# Substitutions in a minibinder against a GntR-family regulator

The target is a GntR-family transcriptional regulator from Sphingobacteriaceae, or possibly one domain of it.

Target sequence: MEFRDNKAIYLQIAEYVCEHILLEKWQADQKIPSVREMAVTLEVNPNTVMRTYELLQNKNIINNKRGIGFFVAEEAVANVKSYRKAQFMEDELPIVFRNIYLLNIDFEELQTRYNTFVKENF

Starting binder, 90 residues: SREERLLRVIFAVYMNMSDREANEFIDFLFEKFPEELRGYDRQYVAFSRILARIAERRGAEAAVEAFEEFLRRRGLERYLRELRRRLREV

Structure prediction before any mutation:
Amino acid sequence: MEFRDNKAIYLQIAEYVCEHILLEKWQADQKIPSVREMAVTLEVNPNTVMRTYELLQNKNIINNKRGIGFFVAEEAVANVKSYRKAQFMEDELPIVFRNIYLLNIDFEELQTRYNTFVKENF
Amino acid sequence: SREERLLRVIFAVYMNMSDREANEFIDFLFEKFPEELRGYDRQYVAFSRILARIAERRGAEAAVEAFEEFLRRRGLERYLRELRRRLREV
């Protein structure tokens, strides 16, 4: 896995876990890699993986079964979607809106571009 | 409780730090509280458990003071101001 320099590694690991859940590579109640296993696989400090797993537990995306390991939460897909949507709405969308306003971009044009994007990529 | 609120503030500020700074803070806590953290593996212990143990043995204020000291010594003024701002709301 290649990490970007402009974002904390523990957040990029969170994205990796969330993506596997959204793609159904890891399903509800499935055991996910241990902190040690993930740290080895991604070549990162175990503390960083633990920090990610604490974040994801706080969001009810994964849970810990003491002495057994970490598991995908039953409602993980819904919680991942909520987490990702909140981040987009809070962090990215205002920047986009500022440019739309400042450049007088018409929403009809945005709709057309969105439809084309979806057609070409999905 | 007030103690729980103090620990949540510490956790929130910690979660905003860089990976390097966060890992260095864990090392700092082990150096400052060796008896209280005896038996924990610093590479695998959850940060929330470190905080809970320090609060149990020394009180949540000890964890706050340690965090302020760490941030001050490392010149991490942005996080020190944020920590102090949040503490005023507790």

The site is mostly helical. The target's Arg51 and Glu54 offer opposite charges, with Ile9, Tyr10, Val35, Pro46 and Met50 supplying nonpolar surface. None of these binders has been made or tested; all structures and binding effects are predictions. Each round modifies the baseline, the best design so far.

## Round 1: A46P

The binder's loop residue Ala46 rests against the target's Met50 and Glu54. Is the A46P variant predicted to bind more tightly than the baseline?

No, about as tightly, so alanine stays. Proline touches the same two residues, which suggests that its ring fits without adding much here.

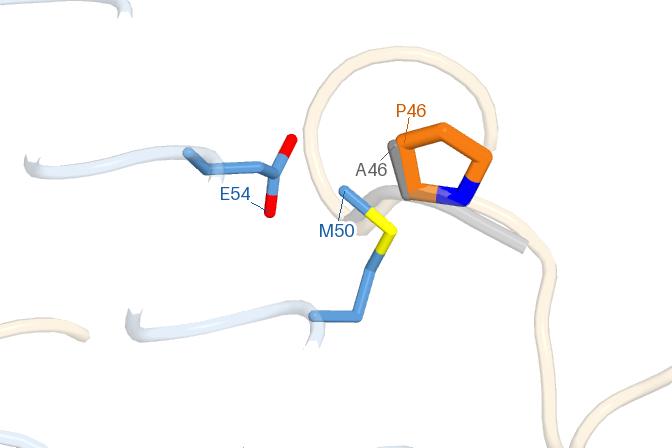
A46P is shown with the old side chain in gray, the new one in orange, and the target's Met50 and Glu54 in blue. Each close-up shows one of several predicted models, with close polar atoms joined by dashes; a bond that most other predictions lack is treated as absent in the text.

## Round 2: A22M, Y44F and A46L

The binder's Ala22, in helix 2, touches target Arg51. Its loop residue Tyr44 lies against target Val35, Arg36 and Pro46, hydrogen-bonding to Arg36, while Ala46 meets Met50 and Glu54. What do A22M, Y44F and A46L do to predicted binding?

They weaken it greatly, leaving no reliable pose. Losing the tyrosine hydroxyl or crowding either alanine site could be responsible.

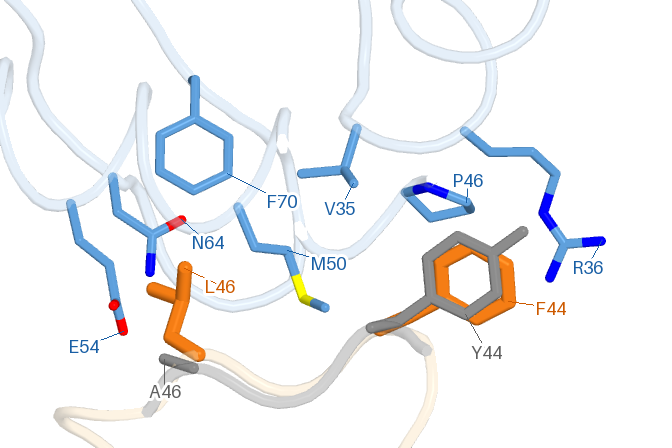
Y44F and A46L appear with target residues including Val35, Arg36, Met50 and Glu54.

## Round 3: Y14Q

Tyr14, in the binder's first helix, leans on target Arg51 and hydrogen-bonds to it through the backbone. Does Y14Q leave modelled binding unchanged?

No, it goes down, and the binder's placement becomes uncertain. Glutamine could make the same backbone bond, so the missing ring is the likelier cause.

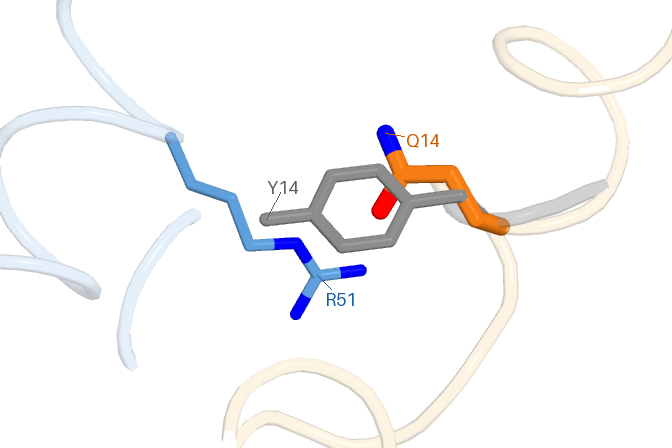
Y14Q is shown beside the target's Arg51.

## Round 4: M15Q and A46R

The binder's Met15, in helix 1, nestles among target Tyr10, Arg51 and Leu55, its backbone bonding to the first two. Ala46 touches target Met50 and Glu54. How does M15Q with A46R fare against the baseline?

It fares far worse in the prediction, with no dependable pose. A polar amide may suit methionine's niche poorly, though the arginine could also contribute.

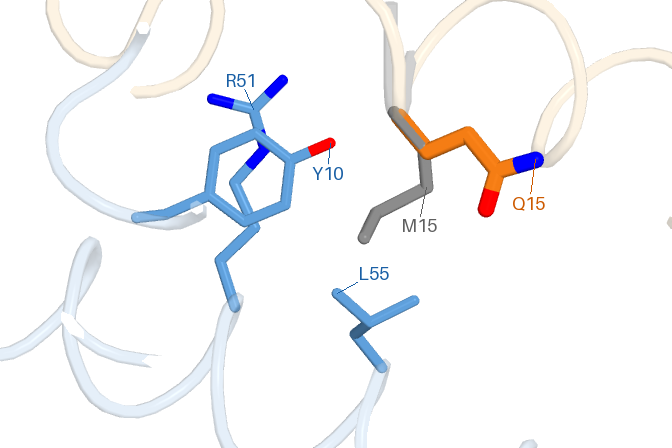
M15Q is laid onto the baseline pose beside target Tyr10, Arg51 and Leu55.

## Round 5: Y44D

The binder's Tyr44 covers target Val35, Arg36 and Pro46. Is Y44D expected to enhance or reduce affinity?

It is expected to reduce it, and no clear pose emerges. Aspartate could in principle pair with Arg36, but is probably too short and polar to replace the ring's packing.

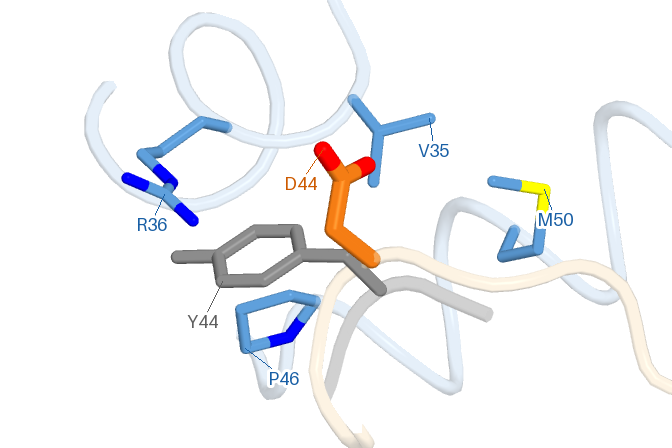
Y44D appears with target Val35, Arg36, Pro46 and Met50.

## Round 6: M15F and D19G

Asp19, in the binder's second helix, touches target Ala8 and Ile9, hydrogen-bonds to the backbone of Ile9 and Tyr10, and forms a salt bridge with Arg51. The binder's Met15 also contacts Tyr10 and Arg51. Do M15F and D19G give tighter predicted binding?

No, much weaker, with the placement unresolved. Glycine cannot make any of aspartate's side-chain bonds, a plausible cause, though phenylalanine's share is unknown.

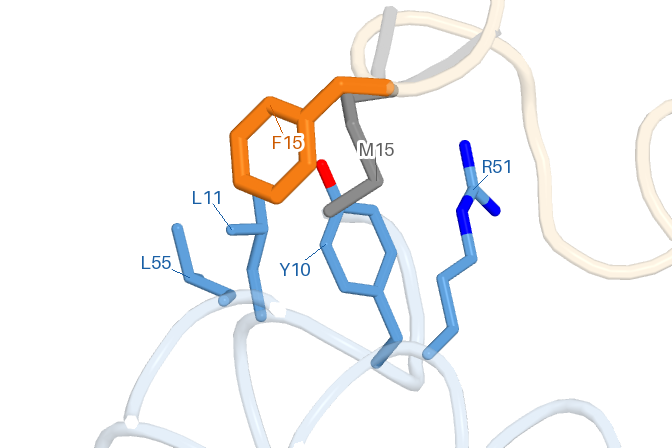
M15F is overlaid on the baseline pose near target Tyr10, Leu11, Arg51 and Leu55.

## Round 7: D19F

The binder's Asp19 links the target's Arg51 to the backbone at Ile9 and Tyr10. What does D19F alone do to computed binding?

It weakens it sharply, and no trustworthy pose remains. A bulky, uncharged ring presumably cannot stand in for a carboxylate that both accepts hydrogen bonds and pairs with arginine.

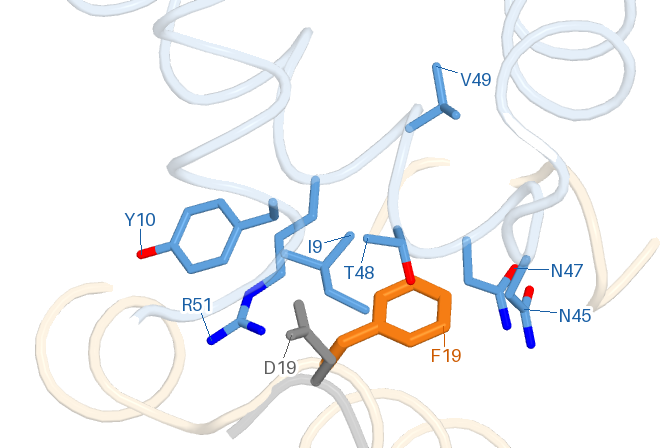
D19F is laid onto the baseline pose among target residues including Ile9, Tyr10, Thr48 and Arg51.

## Round 8: Y14L, D19I and R42Y

The binder's Tyr14 and Asp19 both engage target Arg51, while its loop residue Arg42 grazes target Asn47. Do Y14L, D19I and R42Y leave predicted binding unchanged?

No, it falls steeply, without a settled pose. Removing both a ring and a negative charge around Arg51 probably hurts, but the three effects cannot be separated.

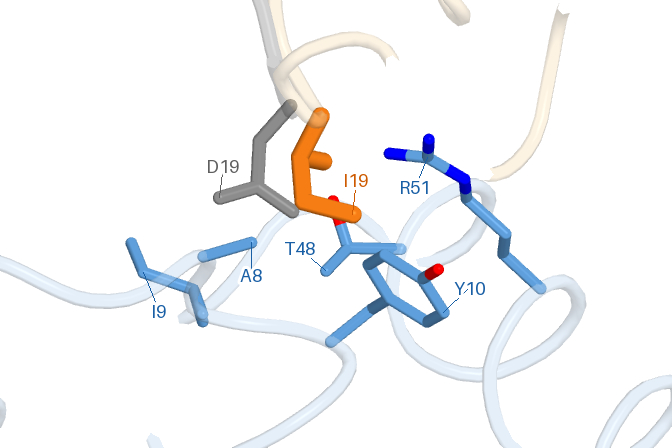
D19I is overlaid on the baseline pose near target Ala8, Ile9, Tyr10 and Arg51.

## Round 9: F11M

Phe11, in the binder's first helix, lies against target Glu54. How does F11M compare with the baseline?

It is predicted to fare worse, and its contacts are uncertain. Flexible methionine may cover this surface less well than a flat, rigid ring.

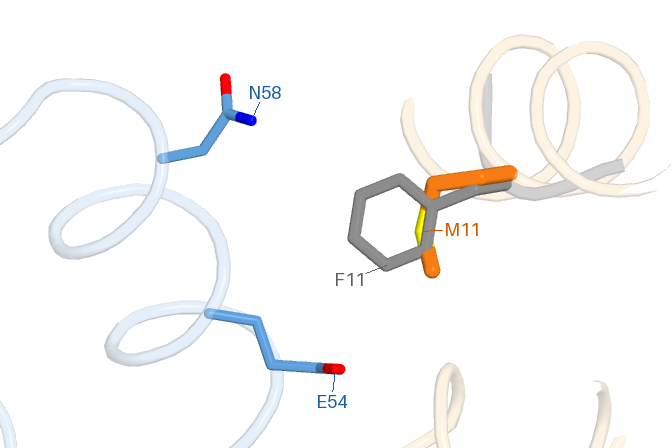
F11M is shown with target Glu54 and Asn58.

## Round 10: Y14R and I26V

The binder's Tyr14 rests on target Arg51, and its Ile26, in helix 2, just reaches target Asn47. Are Y14R and I26V expected to raise or lower affinity?

They are expected to lower it greatly, and the binder cannot be placed reliably. The new arginine may repel Arg51, although valine's effect is not isolated.

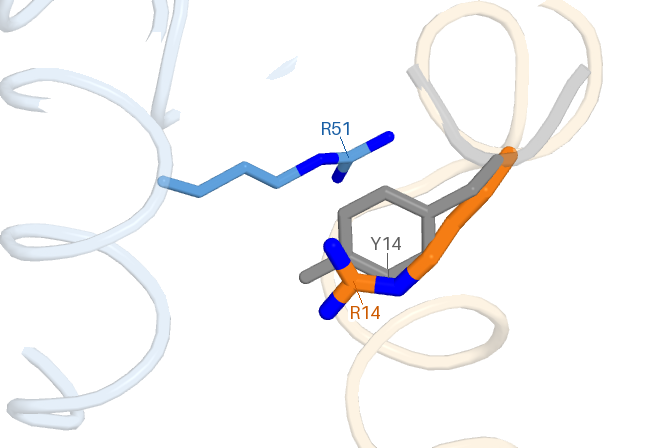
Y14R is laid onto the baseline pose beside target Arg51.

## Round 11: Y44P

The binder's Tyr44 provides packing and a hydrogen bond around target Arg36. Does Y44P tighten modelled binding?

No, it loosens it greatly, leaving no credible pose. Like aspartate, proline gives up the aromatic ring, and it may also distort the loop.

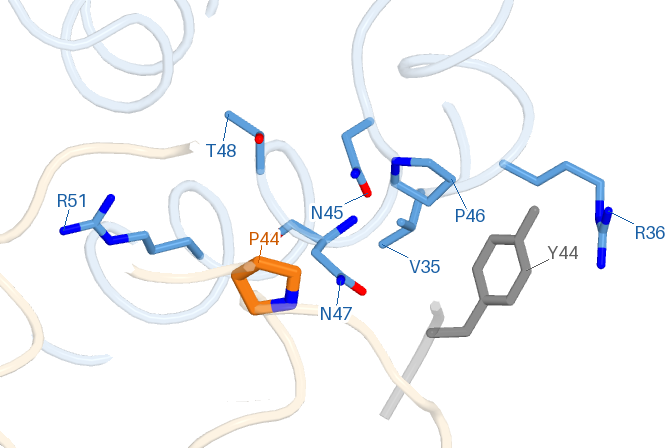
Y44P is overlaid on the baseline pose with target residues including Val35, Arg36 and Pro46.

## Round 12: M15F, Y44E and A46R

The binder's Met15, Tyr44 and Ala46 meet the target around Tyr10, Val35 and Met50, respectively. What do M15F, Y44E and A46R do to predicted binding?

They weaken it severely, and the pose is unresolved. Losing Tyr44 is a likely contributor, given rounds 5 and 11, but the other substitutions may matter too.

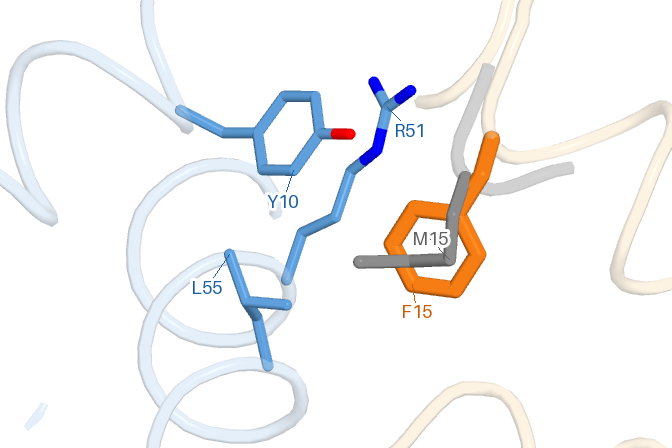
M15F appears with target Tyr10, Arg51 and Leu55.

## Round 13: N23E, Q43L and F67L

The binder's Asn23, in helix 2, hydrogen-bonds to target Thr48, and its loop residue Gln43 bonds backbone to backbone with target Asn47. Its Phe67, in helix 4, has no consistent target contact. Do N23E, Q43L and F67L leave computed binding unchanged?

No, it goes up, and all three join the baseline. Glu23 keeps the Thr48 bond and adds contact with target Asn45. Leu43 retains its backbone pairing, bonds further to Asn47 and settles against target Pro46, a natural partner for a nonpolar side chain. The added packing may explain the gain, although Leu67, still without steady contact, could act through the fold.

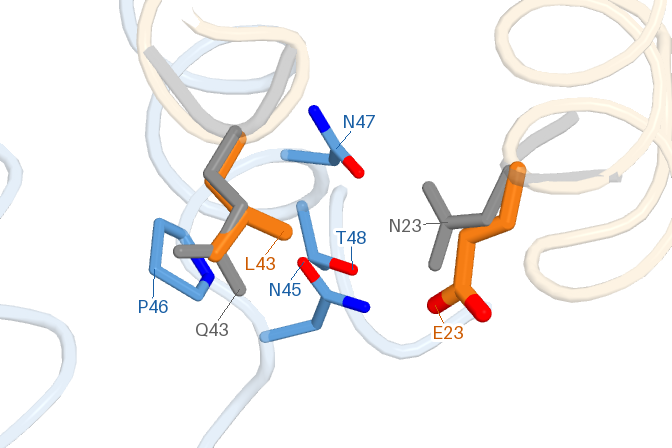
Q43L and N23E are shown with target Asn45, Pro46, Asn47 and Thr48.

## Round 14: D19W and R42Y

The binder's Asp19 bonds to target Ile9, Tyr10 and Arg51, and the backbone of its Arg42 now bonds to target Asn47. How does D19W with R42Y fare against the new baseline?

It is predicted to fare far worse, with no definite placement. Every variant lacking Asp19 does similarly, pointing to the lost carboxylate, while the role of R42Y stays unclear.

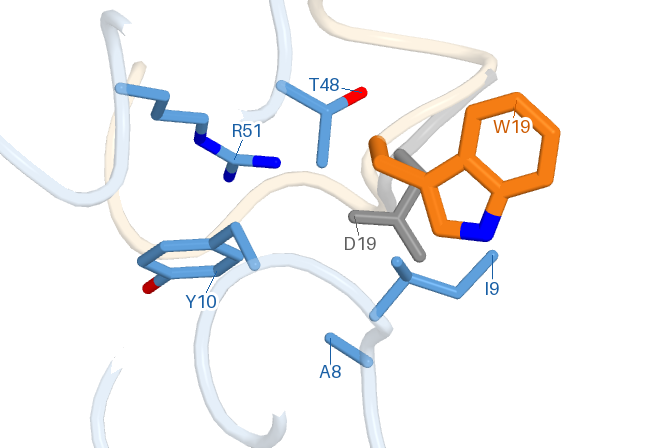
D19W is laid onto the baseline pose near target Ala8, Ile9, Tyr10 and Arg51.

## Round 15: L43E, Y44D and A46W

In the binder's loop, Leu43 meets target Pro46 and Asn47, Tyr44 covers Val35, Arg36 and Pro46, and Ala46 touches Met50 and Glu54. Are L43E, Y44D and A46W expected to enhance or reduce affinity?

They are expected to reduce it. Trp46 spreads across target Val35, Met50, Tyr53, Glu54 and Phe70, but Glu43 and Asp44 only brush the target, and the binder's Arg42 loses its bond to Asn47. Tryptophan's wider reach apparently cannot offset the contacts lost along the loop.

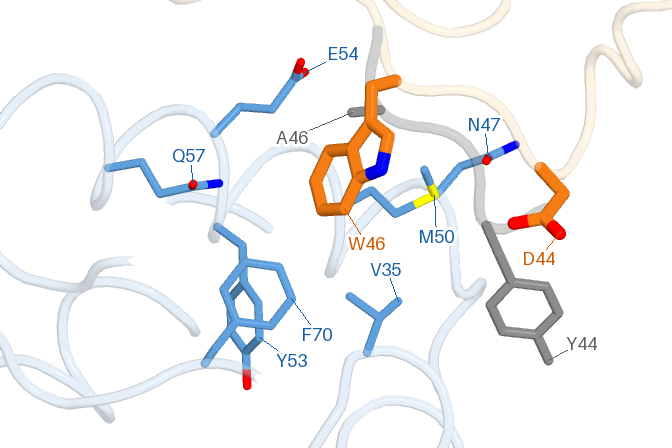
A46W and Y44D appear with target residues including Val35, Met50, Tyr53 and Phe70.

## Round 16: M17Q, V45W and S48N

In the binder's loops, Met17 bonds through its backbone to target Arg51, and Val45 skims target Met50. Ser48, in binder helix 3, bonds to target Glu54 through both backbone and side chain. Do M17Q, V45W and S48N tighten predicted binding?

No, it is far weaker, with no reliable pose. Asparagine may spoil serine's bonding geometry, or tryptophan may crowd the loop; neither is tested alone.

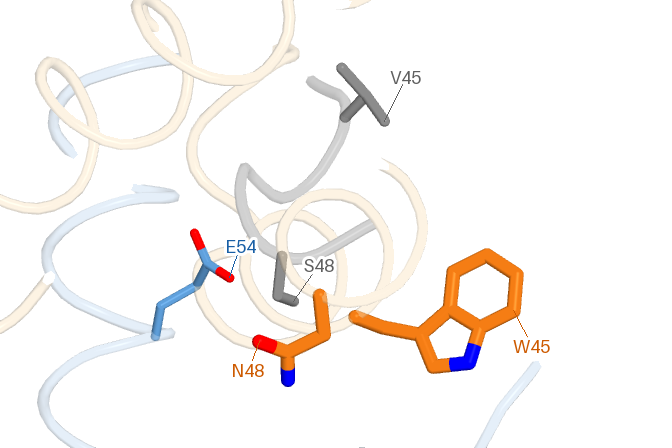
S48N and V45W are overlaid on the baseline pose beside target Glu54.

## Round 17: A22Q

The binder's Ala22 sits against target Arg51. What does A22Q do to modelled binding?

It weakens it greatly, leaving the placement uncertain. There is probably little room for a longer side chain beside Arg51, which also fits the result with A22M in round 2.

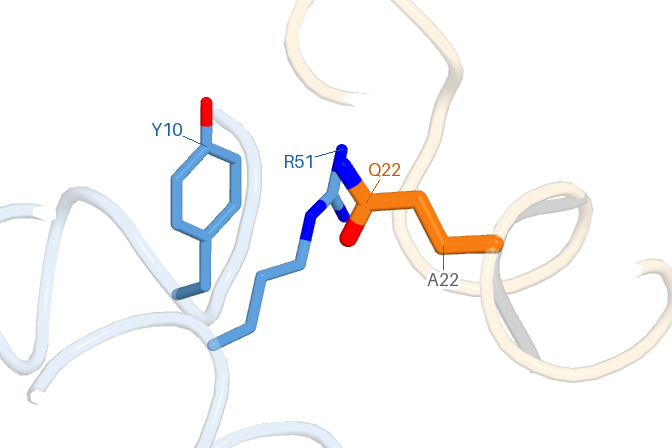
A22Q is laid onto the baseline pose near target Tyr10 and Arg51.

## Round 18: N16D and F47M

Asn16, in binder helix 1, lightly touches target Arg51, while Phe47, in binder helix 3, bonds through its backbone to target Glu54. Do N16D and F47M leave predicted binding unchanged?

No, it rises, and both are carried forward. Their own contacts stay the same. Elsewhere, the binder's Ile26 now presses against target Asn47, while its Arg42 and Leu43 lose backbone bonds to that residue, though Leu43's backbone-to-backbone pairing survives. Asp16 might attract Arg51, but the contacts do not clearly explain the gain.

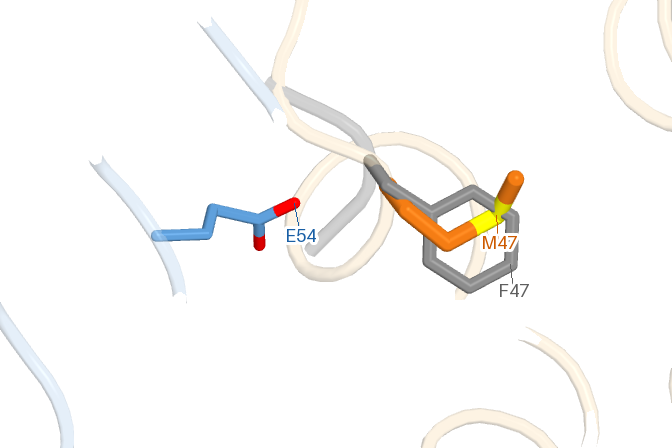
F47M is shown beside target Glu54.

## Round 19: A46P

The binder's Ala46 still touches target Met50 and Glu54. How does A46P fare against this baseline?

It is predicted to fare better and is kept. Proline meets the same residues, so contacts alone offer no explanation. It may stiffen the loop in a way that helps only alongside the intervening substitutions, since it makes little difference in round 1.

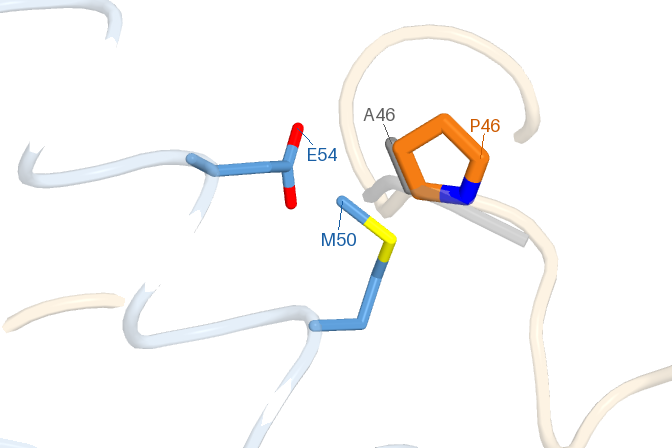
A46P appears with target Met50 and Glu54.

## The resulting design

The best design carries N16D, N23E, Q43L, A46P, F47M and F67L. It is predicted to bind far better than the start, with a confidently modelled interface.

Final sequence: SREERLLRVIFAVYMDMSDREAEEFIDFLFEKFPEELRGYDRLYVPMSRILARIAERRGAEAAVEALEEFLRRRGLERYLRELRRRLREV

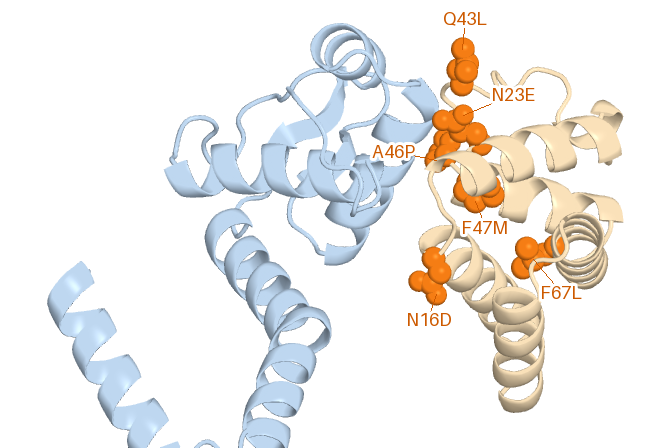
The whole complex shows the target in pale blue and the binder in pale orange, with side chains that differ from the start as orange spheres.

## What does this target want from a binder?

The predictions favor a close fit around the target's Arg51. On the binder, that means aspartate at 19 for the salt bridge and bonds to the target's backbone, small alanine at 22, and tyrosine at 14. Met15 also looks worth keeping, though it is only replaced in combinations.

Near the target's Glu54, they favor the binder's Phe11 ring and, less certainly, its hydrogen-bonding Ser48. In the binder's loop, they favor Tyr44 over the target's Val35, Arg36 and Pro46, along with proline at binder position 46 once the other substitutions are present. Glu23, Leu43 and Leu67 are supported only as a group, as are Asp16 and Met47.

The predictions argue against removing the binder's carboxylate at 19, lengthening its side chain at 22, or giving up its aromatic rings at 11, 14 and 44.